Redesigning a nanobody against ThiS

The target is the sulfur carrier protein ThiS from Youngiibacter.

Target sequence: MKASVRTYGATKDRLGGEKWLEVDVPEKTSIRELMQILGIADDEIMAIMSDGRFIDRNEHINEGDRLQLLPFIGGG

Starting nanobody, numbered sequentially along the chain: QVQLVESGGGLVQVGGSLRLSCVVSGSTDDSTSEGWYRQAPGKRREMVADIMKKGISIYAGSVKGRFTISRDNAKKTSYLQMNNVKPEDTGVYYCRLGTPEVYWGQGTQVTVSS

This is the structural model for those sequences.
Amino acid sequence: MKASVRTYGATKDRLGGEKWLEVDVPEKTSIRELMQILGIADDEIMAIMSDGRFIDRNEHINEGDRLQLLPFIGGG
Amino acid sequence: QVQLVESGGGLVQVGGSLRLSCVVSGSTDDSTSEGWYRQAPGKRREMVADIMKKGISIYAGSVKGRFTISRDNAKKTSYLQMNNVKPEDTGVYYCRLGTPEVYWGQGTQVTVSS
Repeated sequence: MKASVRTYGATKDRLGGEKWLEVDVPEKTSIRELMQILGIADDEIMAIMSDGRFIDRNEHINEGDRLQLLPFIGGG
Repeated sequence: QVQLVESGGGLVQVGGSLRLSCVVSGSTDDSTSEGWYRQAPGKRREMVADIMKKGISIYAGSVKGRFTISRDNAKKTSYLQMNNVKPEDTGVYYCRLGTPEVYWGQGTQVTVSS
């Protein structure tokens, strides 16, 4: 399964500084599992968006997904 | 003692292909990732591709669809297949092994010429 993952801020910098990463994952890989392997803590990500819709991080990654891992924004 | 030896670097024409190899020798307890980084002149070393646990591989967006990382466990060798190379791919390519410690190879130069 091939997908694109957008990261921001410190997470982006830790993962090489590029805005988008391309990932190749086994079938039935959840977004949470990907975050764990990439070293992204649950509390670093406020929400996950795909095609303008918020999705649950326990959802499986599908072929062609463009996932945005939205961090917490200050002020709060 | 862990040693990483890169090979396969050199001069390649724009649009061409090159295959880099990294042989890992020595004992490697609990390795978590094996991958390739590159450093262009005047720039920071950046991740190119990484093989991680659970069959997950990641790539920099700049190499999407052009580079493929793979591993031959029997030979303890990882490969970076570079296709359709561009001038921005020029740099020193380093093999990296992630365990509780991080090991680097000495680097192999890739130069993309027009």

Every structure and outcome described here is a computational prediction, not a measurement.

Is the Ser57→Ile variant predicted to bind more tightly than the starting design? No, about as tightly. Position 57, in the binder's CDR2 loop, makes a backbone-to-backbone hydrogen bond with target Asp24, which either side chain allows. Binder Lys54 gains a salt bridge to target Glu33 with no evident benefit. The starting design remains the baseline.

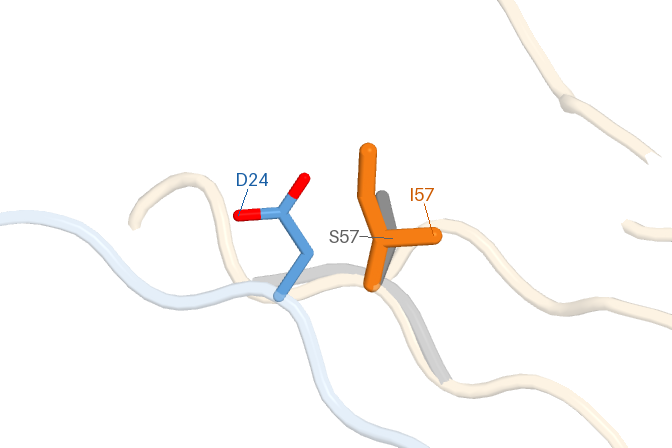
Ser57→Ile beside target Asp24, with the old side chain in gray, the new one in orange and the target in blue. Each close-up shows one of several predicted models, with close polar atoms joined by dashes; some don't hold up in repeat predictions, and the text doesn't count them.

Does Ile56→Val/Ser57→Ile/Thr99→Ser disrupt association with the target? No, the prediction is that it promotes association. In CDR2, the smaller Val56 keeps isoleucine's hydrophobic contacts with target Val25 and Ile37 but loses the one with target Leu34. Ile57 retains the backbone bond, and position 99, in CDR3, has no steady contact either way. Ile57 alone made little difference, so the other substitutions or the combination probably matter, though the contacts don't show how. This becomes the baseline.

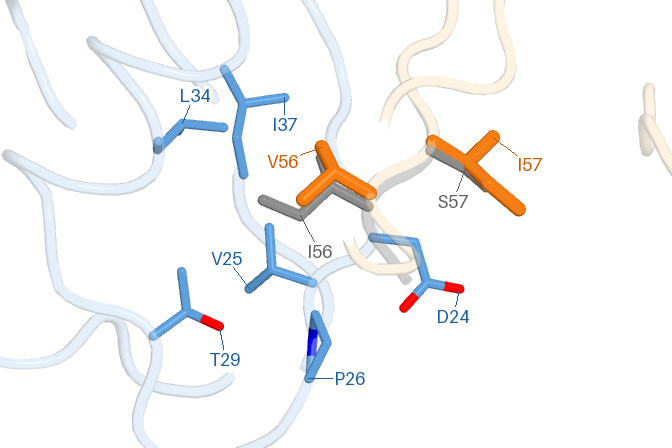
Ile56→Val and Ser57→Ile with target Asp24, Val25, Pro26, Thr29, Leu34 and Ile37.

Should we consider Lys54→Val/Gly55→Ser/Val56→Lys/Ile58→Asn a downgrade? Yes, a large one in the model, which finds no reliable binding pose. In the baseline, Lys54 and Val56 both rest against target Ile37, while Ile58 meets target Val23 and Leu38. Putting a charge and a polar amide into this oily patch is plausibly costly, but the four substitutions can't be judged separately.

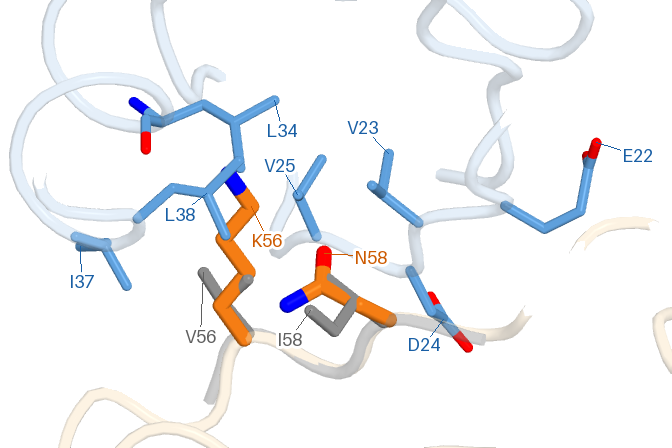
Val56→Lys and Ile58→Asn laid onto the baseline pose, near target Val23, Val25, Ile37 and Leu38.

Is Lys53→Ser/Gly55→Glu/Ile57→Leu expected to tighten binding? No, it loosens it. Leu57 keeps the backbone bond and adds packing against target Asp24, but Ser53 loses lysine's faint contact with target Ile37. Glu55 grazes target Asp24, Val25 and Pro26, bringing one acid near another. Elsewhere, Lys54 stops packing on target Ile37, and framework residues Gly61 and Ser62 lose their backbone hydrogen bonds to target Glu18. These losses may outweigh the new packing.

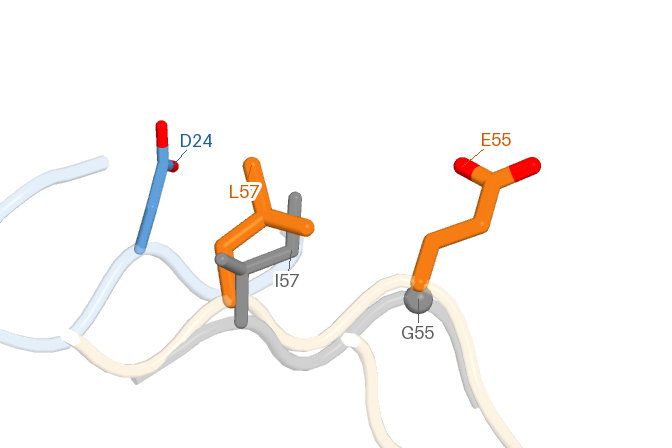
Ile57→Leu and Gly55→Glu near target Asp24.

Does Pro100→Ser disrupt association? No, predicted association is essentially unaffected. Neither residue makes steady contact with the target from this CDR3 position, which likely explains the indifference. The baseline keeps its proline.

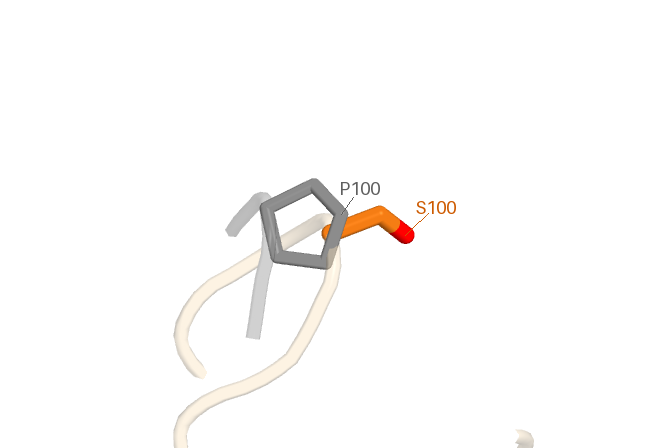
Pro100→Ser, with no target residue close enough to draw.

Would Lys53→Tyr/Gly55→Ser/Tyr59→Glu be a step down from the baseline? Yes, a steep one by prediction, with no convincing docked structure. Lys53 and Gly55 only skim the target, whereas Tyr59 pairs its backbone with target Glu22. Glutamate could make that bond too, but might be repelled by its acidic partner. The other two substitutions could also be responsible.

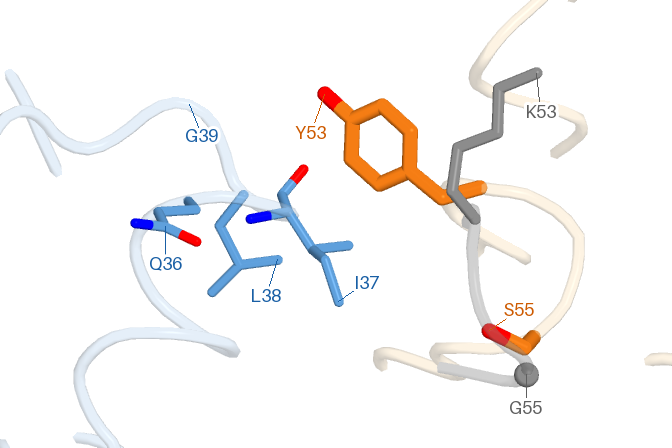
Lys53→Tyr and Gly55→Ser laid onto the baseline pose, near target Gln36, Ile37, Leu38 and Gly39.

Does Gly55→Tyr give tighter modelled binding? No, binding is weaker. Like glycine, the tyrosine only brushes target Asp24 and Pro26, so its ring adds no real packing. The contacts don't explain the decline. Glycine can adopt backbone angles that strain other residues, and the CDR2 turn may rely on that freedom.

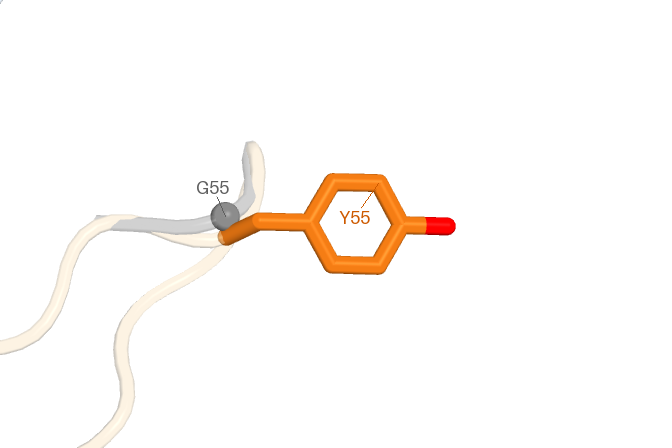
Gly55→Tyr, with no target residue near enough to be shown.

Does Lys54→Arg/Ile57→Gly/Ile58→Val disturb association? Yes, severely in the prediction, where the binder no longer settles into a dependable pose. Arg54 preserves the charge of the lysine beside target Ile37. However, Gly57 may loosen the segment bonded to target Asp24, and Val58 has one carbon fewer to offer target Val23 and Leu38. Their individual effects are unknown.

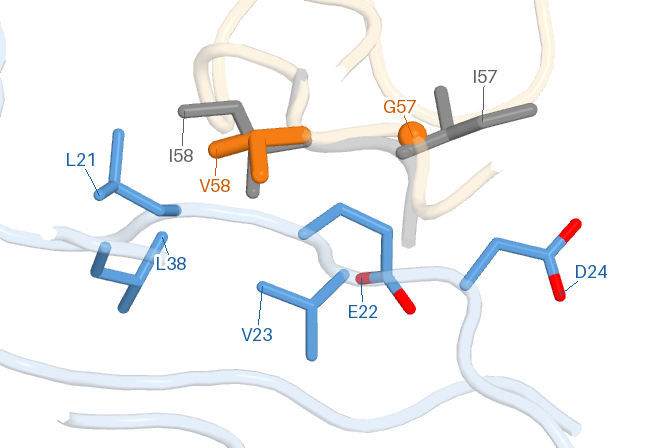
Ile58→Val and Ile57→Gly with target Leu21, Glu22, Val23, Asp24 and Leu38.

Is Met52→Tyr/Lys54→Ile/Gly55→Asn/Ile57→Asn a downgrade? Yes, a major predicted downgrade, with no trustworthy placement on the target. Met52 and Lys54 both lie against target Ile37 in the baseline, and a rigid ring and a branched chain may fit there less easily than these flexible residues. The variant also gives up Gly55 and alters the residue bonded to target Asp24.

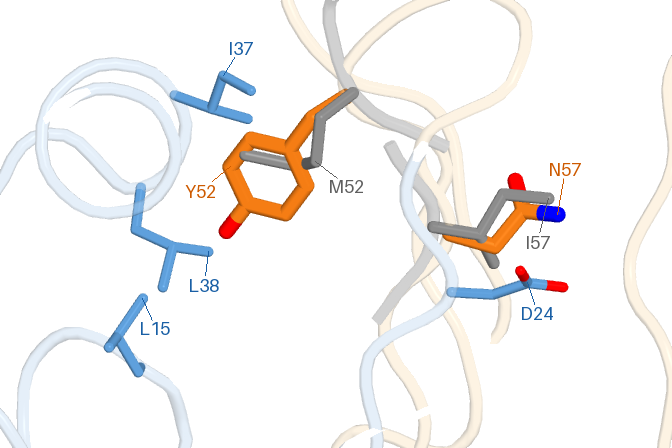
Ile57→Asn and Met52→Tyr with target Leu15, Asp24, Ile37 and Leu38.

Would Lys54→Pro/Gly55→Glu/Ile57→Leu/Tyr59→Leu bind more tightly? No, it is expected to bind far less tightly, and its position is uncertain. Glu55 and Leu57 already appeared together in a weaker design that still docked. Here, proline also replaces the lysine touching target Ile37, possibly distorting the turn, and leucine replaces the tyrosine paired with target Glu22.

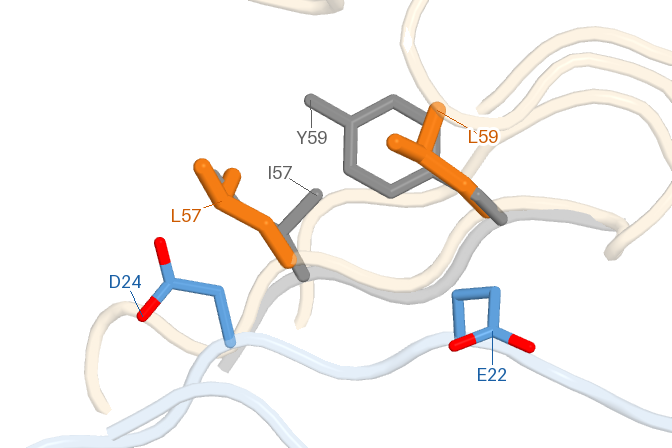
Ile57→Leu and Tyr59→Leu beside target Glu22 and Asp24.

Does Lys53→Asp/Gly55→Gln/Val56→Ser/Ile57→Val disrupt association? Yes, computed association suffers badly, and no clear pose emerges. Ser56 offers a hydroxyl where valine gave target Val25 and Ile37 a nonpolar partner. Asp53 reverses a charge at the edge of target Ile37, and Gln55 removes the glycine. These seem likelier causes than Val57, which should still be able to bond to target Asp24.

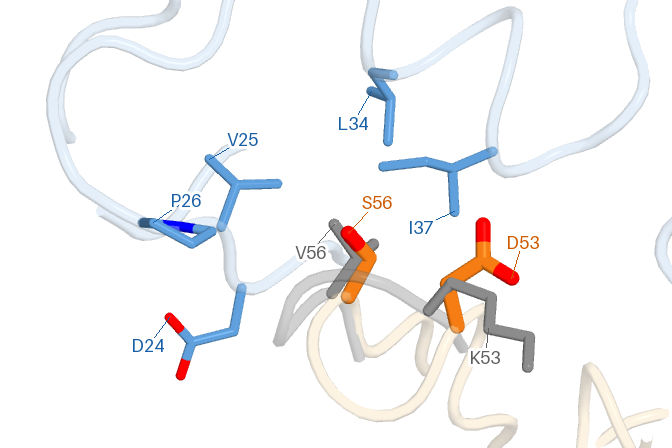
Val56→Ser and Lys53→Asp laid onto the baseline pose, near target Asp24, Val25, Leu34 and Ile37.

Does Lys54→Val/Gly55→Asp/Val56→Ile/Ile57→Ser count as a downgrade? Yes, the model marks it down heavily and cannot place it reliably. Ile56 and Ser57 simply restore starting residues that docked against target Val25 and Asp24. Suspicion therefore falls on Val54, which replaces the long side chain lying on target Ile37, and Asp55, which trades glycine for an acid near target Asp24.

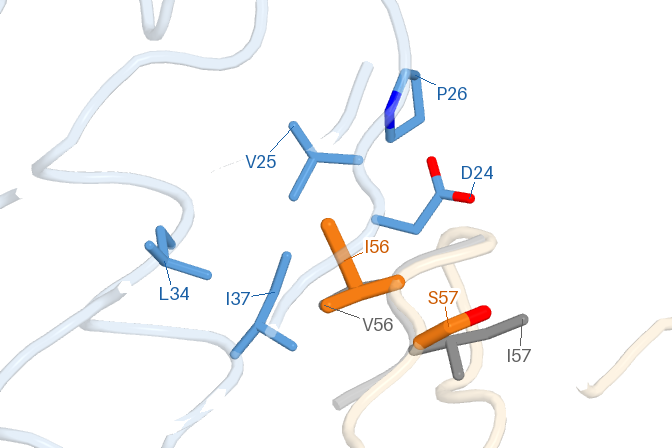
Val56→Ile and Ile57→Ser with target Asp24, Val25, Pro26, Leu34 and Ile37.

Does Val56→Ala/Ile57→Pro/Ile58→Thr/Tyr59→Leu strengthen predicted binding? No, it weakens it greatly, leaving no credible pose. All four positions run alongside the target strand from Glu22 to Val25. Ala56 and Thr58 offer less hydrophobic surface than the residues they replace. Proline lacks a backbone amide hydrogen and suits strands poorly, so Pro57 may upset the pairing with target Asp24.

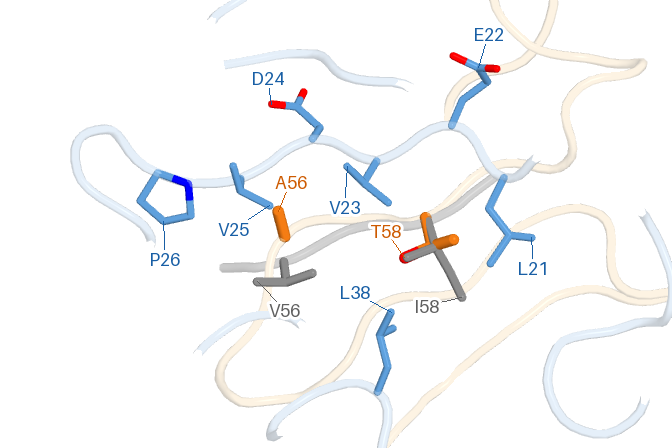
Val56→Ala and Ile58→Thr laid onto the baseline pose, near target Leu21 through Pro26 and Leu38.

Does Lys53→Arg disrupt association? No, modelled association improves, and this time a single substitution is responsible. Lysine just grazed target Ile37, while arginine keeps the positive charge and lightly touches target Gln36 as well. Its longer reach along this helix may help, although such faint contacts are a thin explanation. Arg53 joins the baseline.

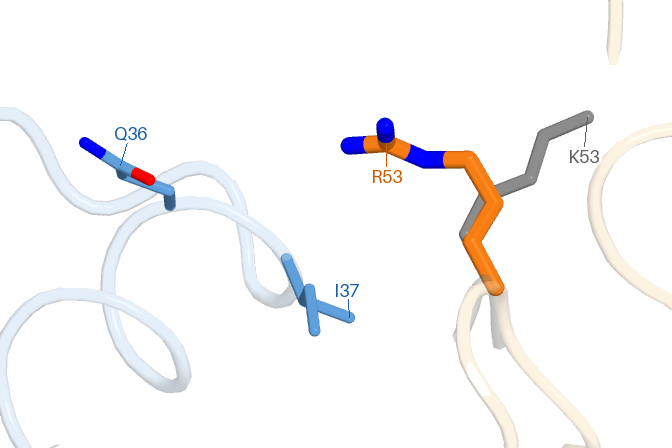
Lys53→Arg beside target Gln36 and Ile37.

Should Glu34→Leu/Met52→Leu/Arg53→Ile/Pro100→Ser be considered a downgrade? No, it is a predicted upgrade. Ile53 turns arginine's glancing contact into real packing against target Ile37, a natural pairing of hydrophobic side chains. Leu52 keeps methionine's contact with target Ile37 but drops the one with target Leu38. Binder positions 34, in CDR1, and 100 have no steady contact before or after. Ile53 is an appealing explanation, but nothing isolates it. All four substitutions carry forward.

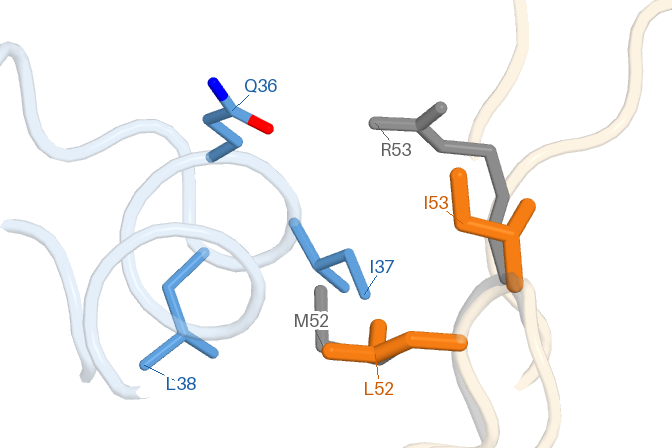
Met52→Leu and Arg53→Ile with target Gln36, Ile37 and Leu38.

Is the Val56→Leu/Ile58→Leu/Tyr59→Leu variant expected to bind more tightly than the baseline? No, much less tightly, and it has no well-defined pose. Leucine is hydrophobic, but it branches farther from the backbone than valine or isoleucine and favors strands less. It may fit poorly where Val56 and Ile58 met target Val23, Val25, Ile37 and Leu38, though losing Tyr59 beside target Glu22 could also matter.

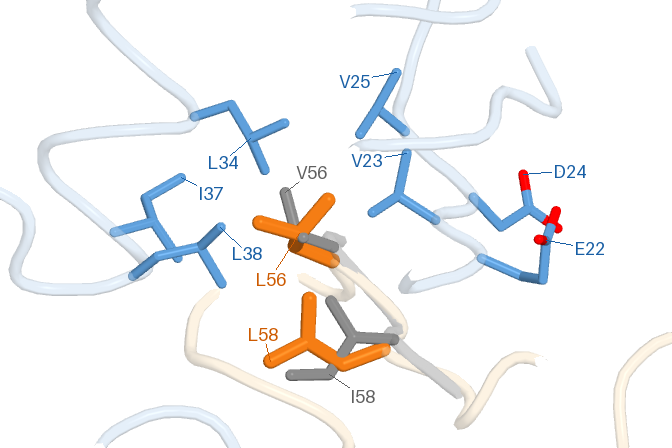
Val56→Leu and Ile58→Leu laid onto the baseline pose, near target Val23, Val25, Leu34, Ile37 and Leu38.

The best design overall carries Glu34→Leu/Met52→Leu/Lys53→Ile/Ile56→Val/Ser57→Ile/Thr99→Ser/Pro100→Ser. Its predicted binding is far better than that of the starting nanobody, with moderate confidence in the interface.

Final sequence: QVQLVESGGGLVQVGGSLRLSCVVSGSTDDSTSLGWYRQAPGKRREMVADILIKGVIIYAGSVKGRFTISRDNAKKTSYLQMNNVKPEDTGVYYCRLGSSEVYWGQGTQVTVSS

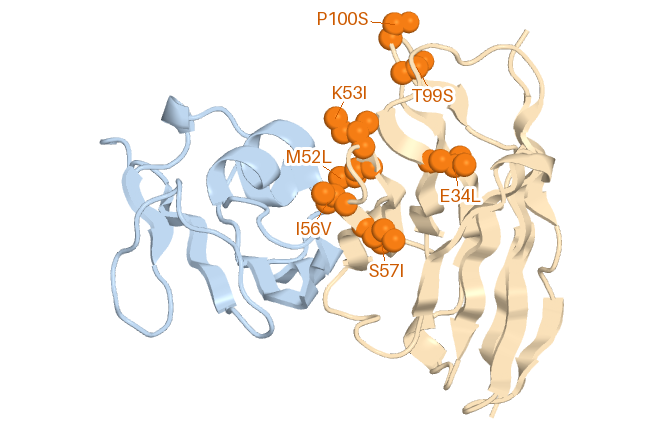
The final complex, with the target in pale blue, the binder in pale orange and the changed side chains as orange spheres.

The predictions favor a binder that pairs with this target's strand and covers the neighboring hydrophobic patch, using CDR2 and the framework just after it. Binder positions 57 and 59 make backbone bonds to target Asp24 and Glu22, with serine or isoleucine both workable at 57 and tyrosine retained at 59. Framework Gly61 and Ser62 hydrogen-bond to target Glu18, Gly61 also bonds to target Trp20, and positively charged Lys64 forms a salt bridge with target Glu22.

For the patch, the models favor nonpolar side chains that branch close to the backbone: Val56 against target Val25 and Ile37, and Ile58 against target Val23 and Leu38. Leu52, Ile53 and Lys54, whose long chain is largely nonpolar, also gather on target Ile37.

The predictions argue against replacing Gly55, putting polar residues at 56 or 58, introducing proline into CDR2 or assuming that any hydrophobic residue will do. Every variant that replaced Lys54, Ile58 or Tyr59 also fared much worse. Apart from Gly55, these cautions come only from combined substitutions, so they are less certain for any single position.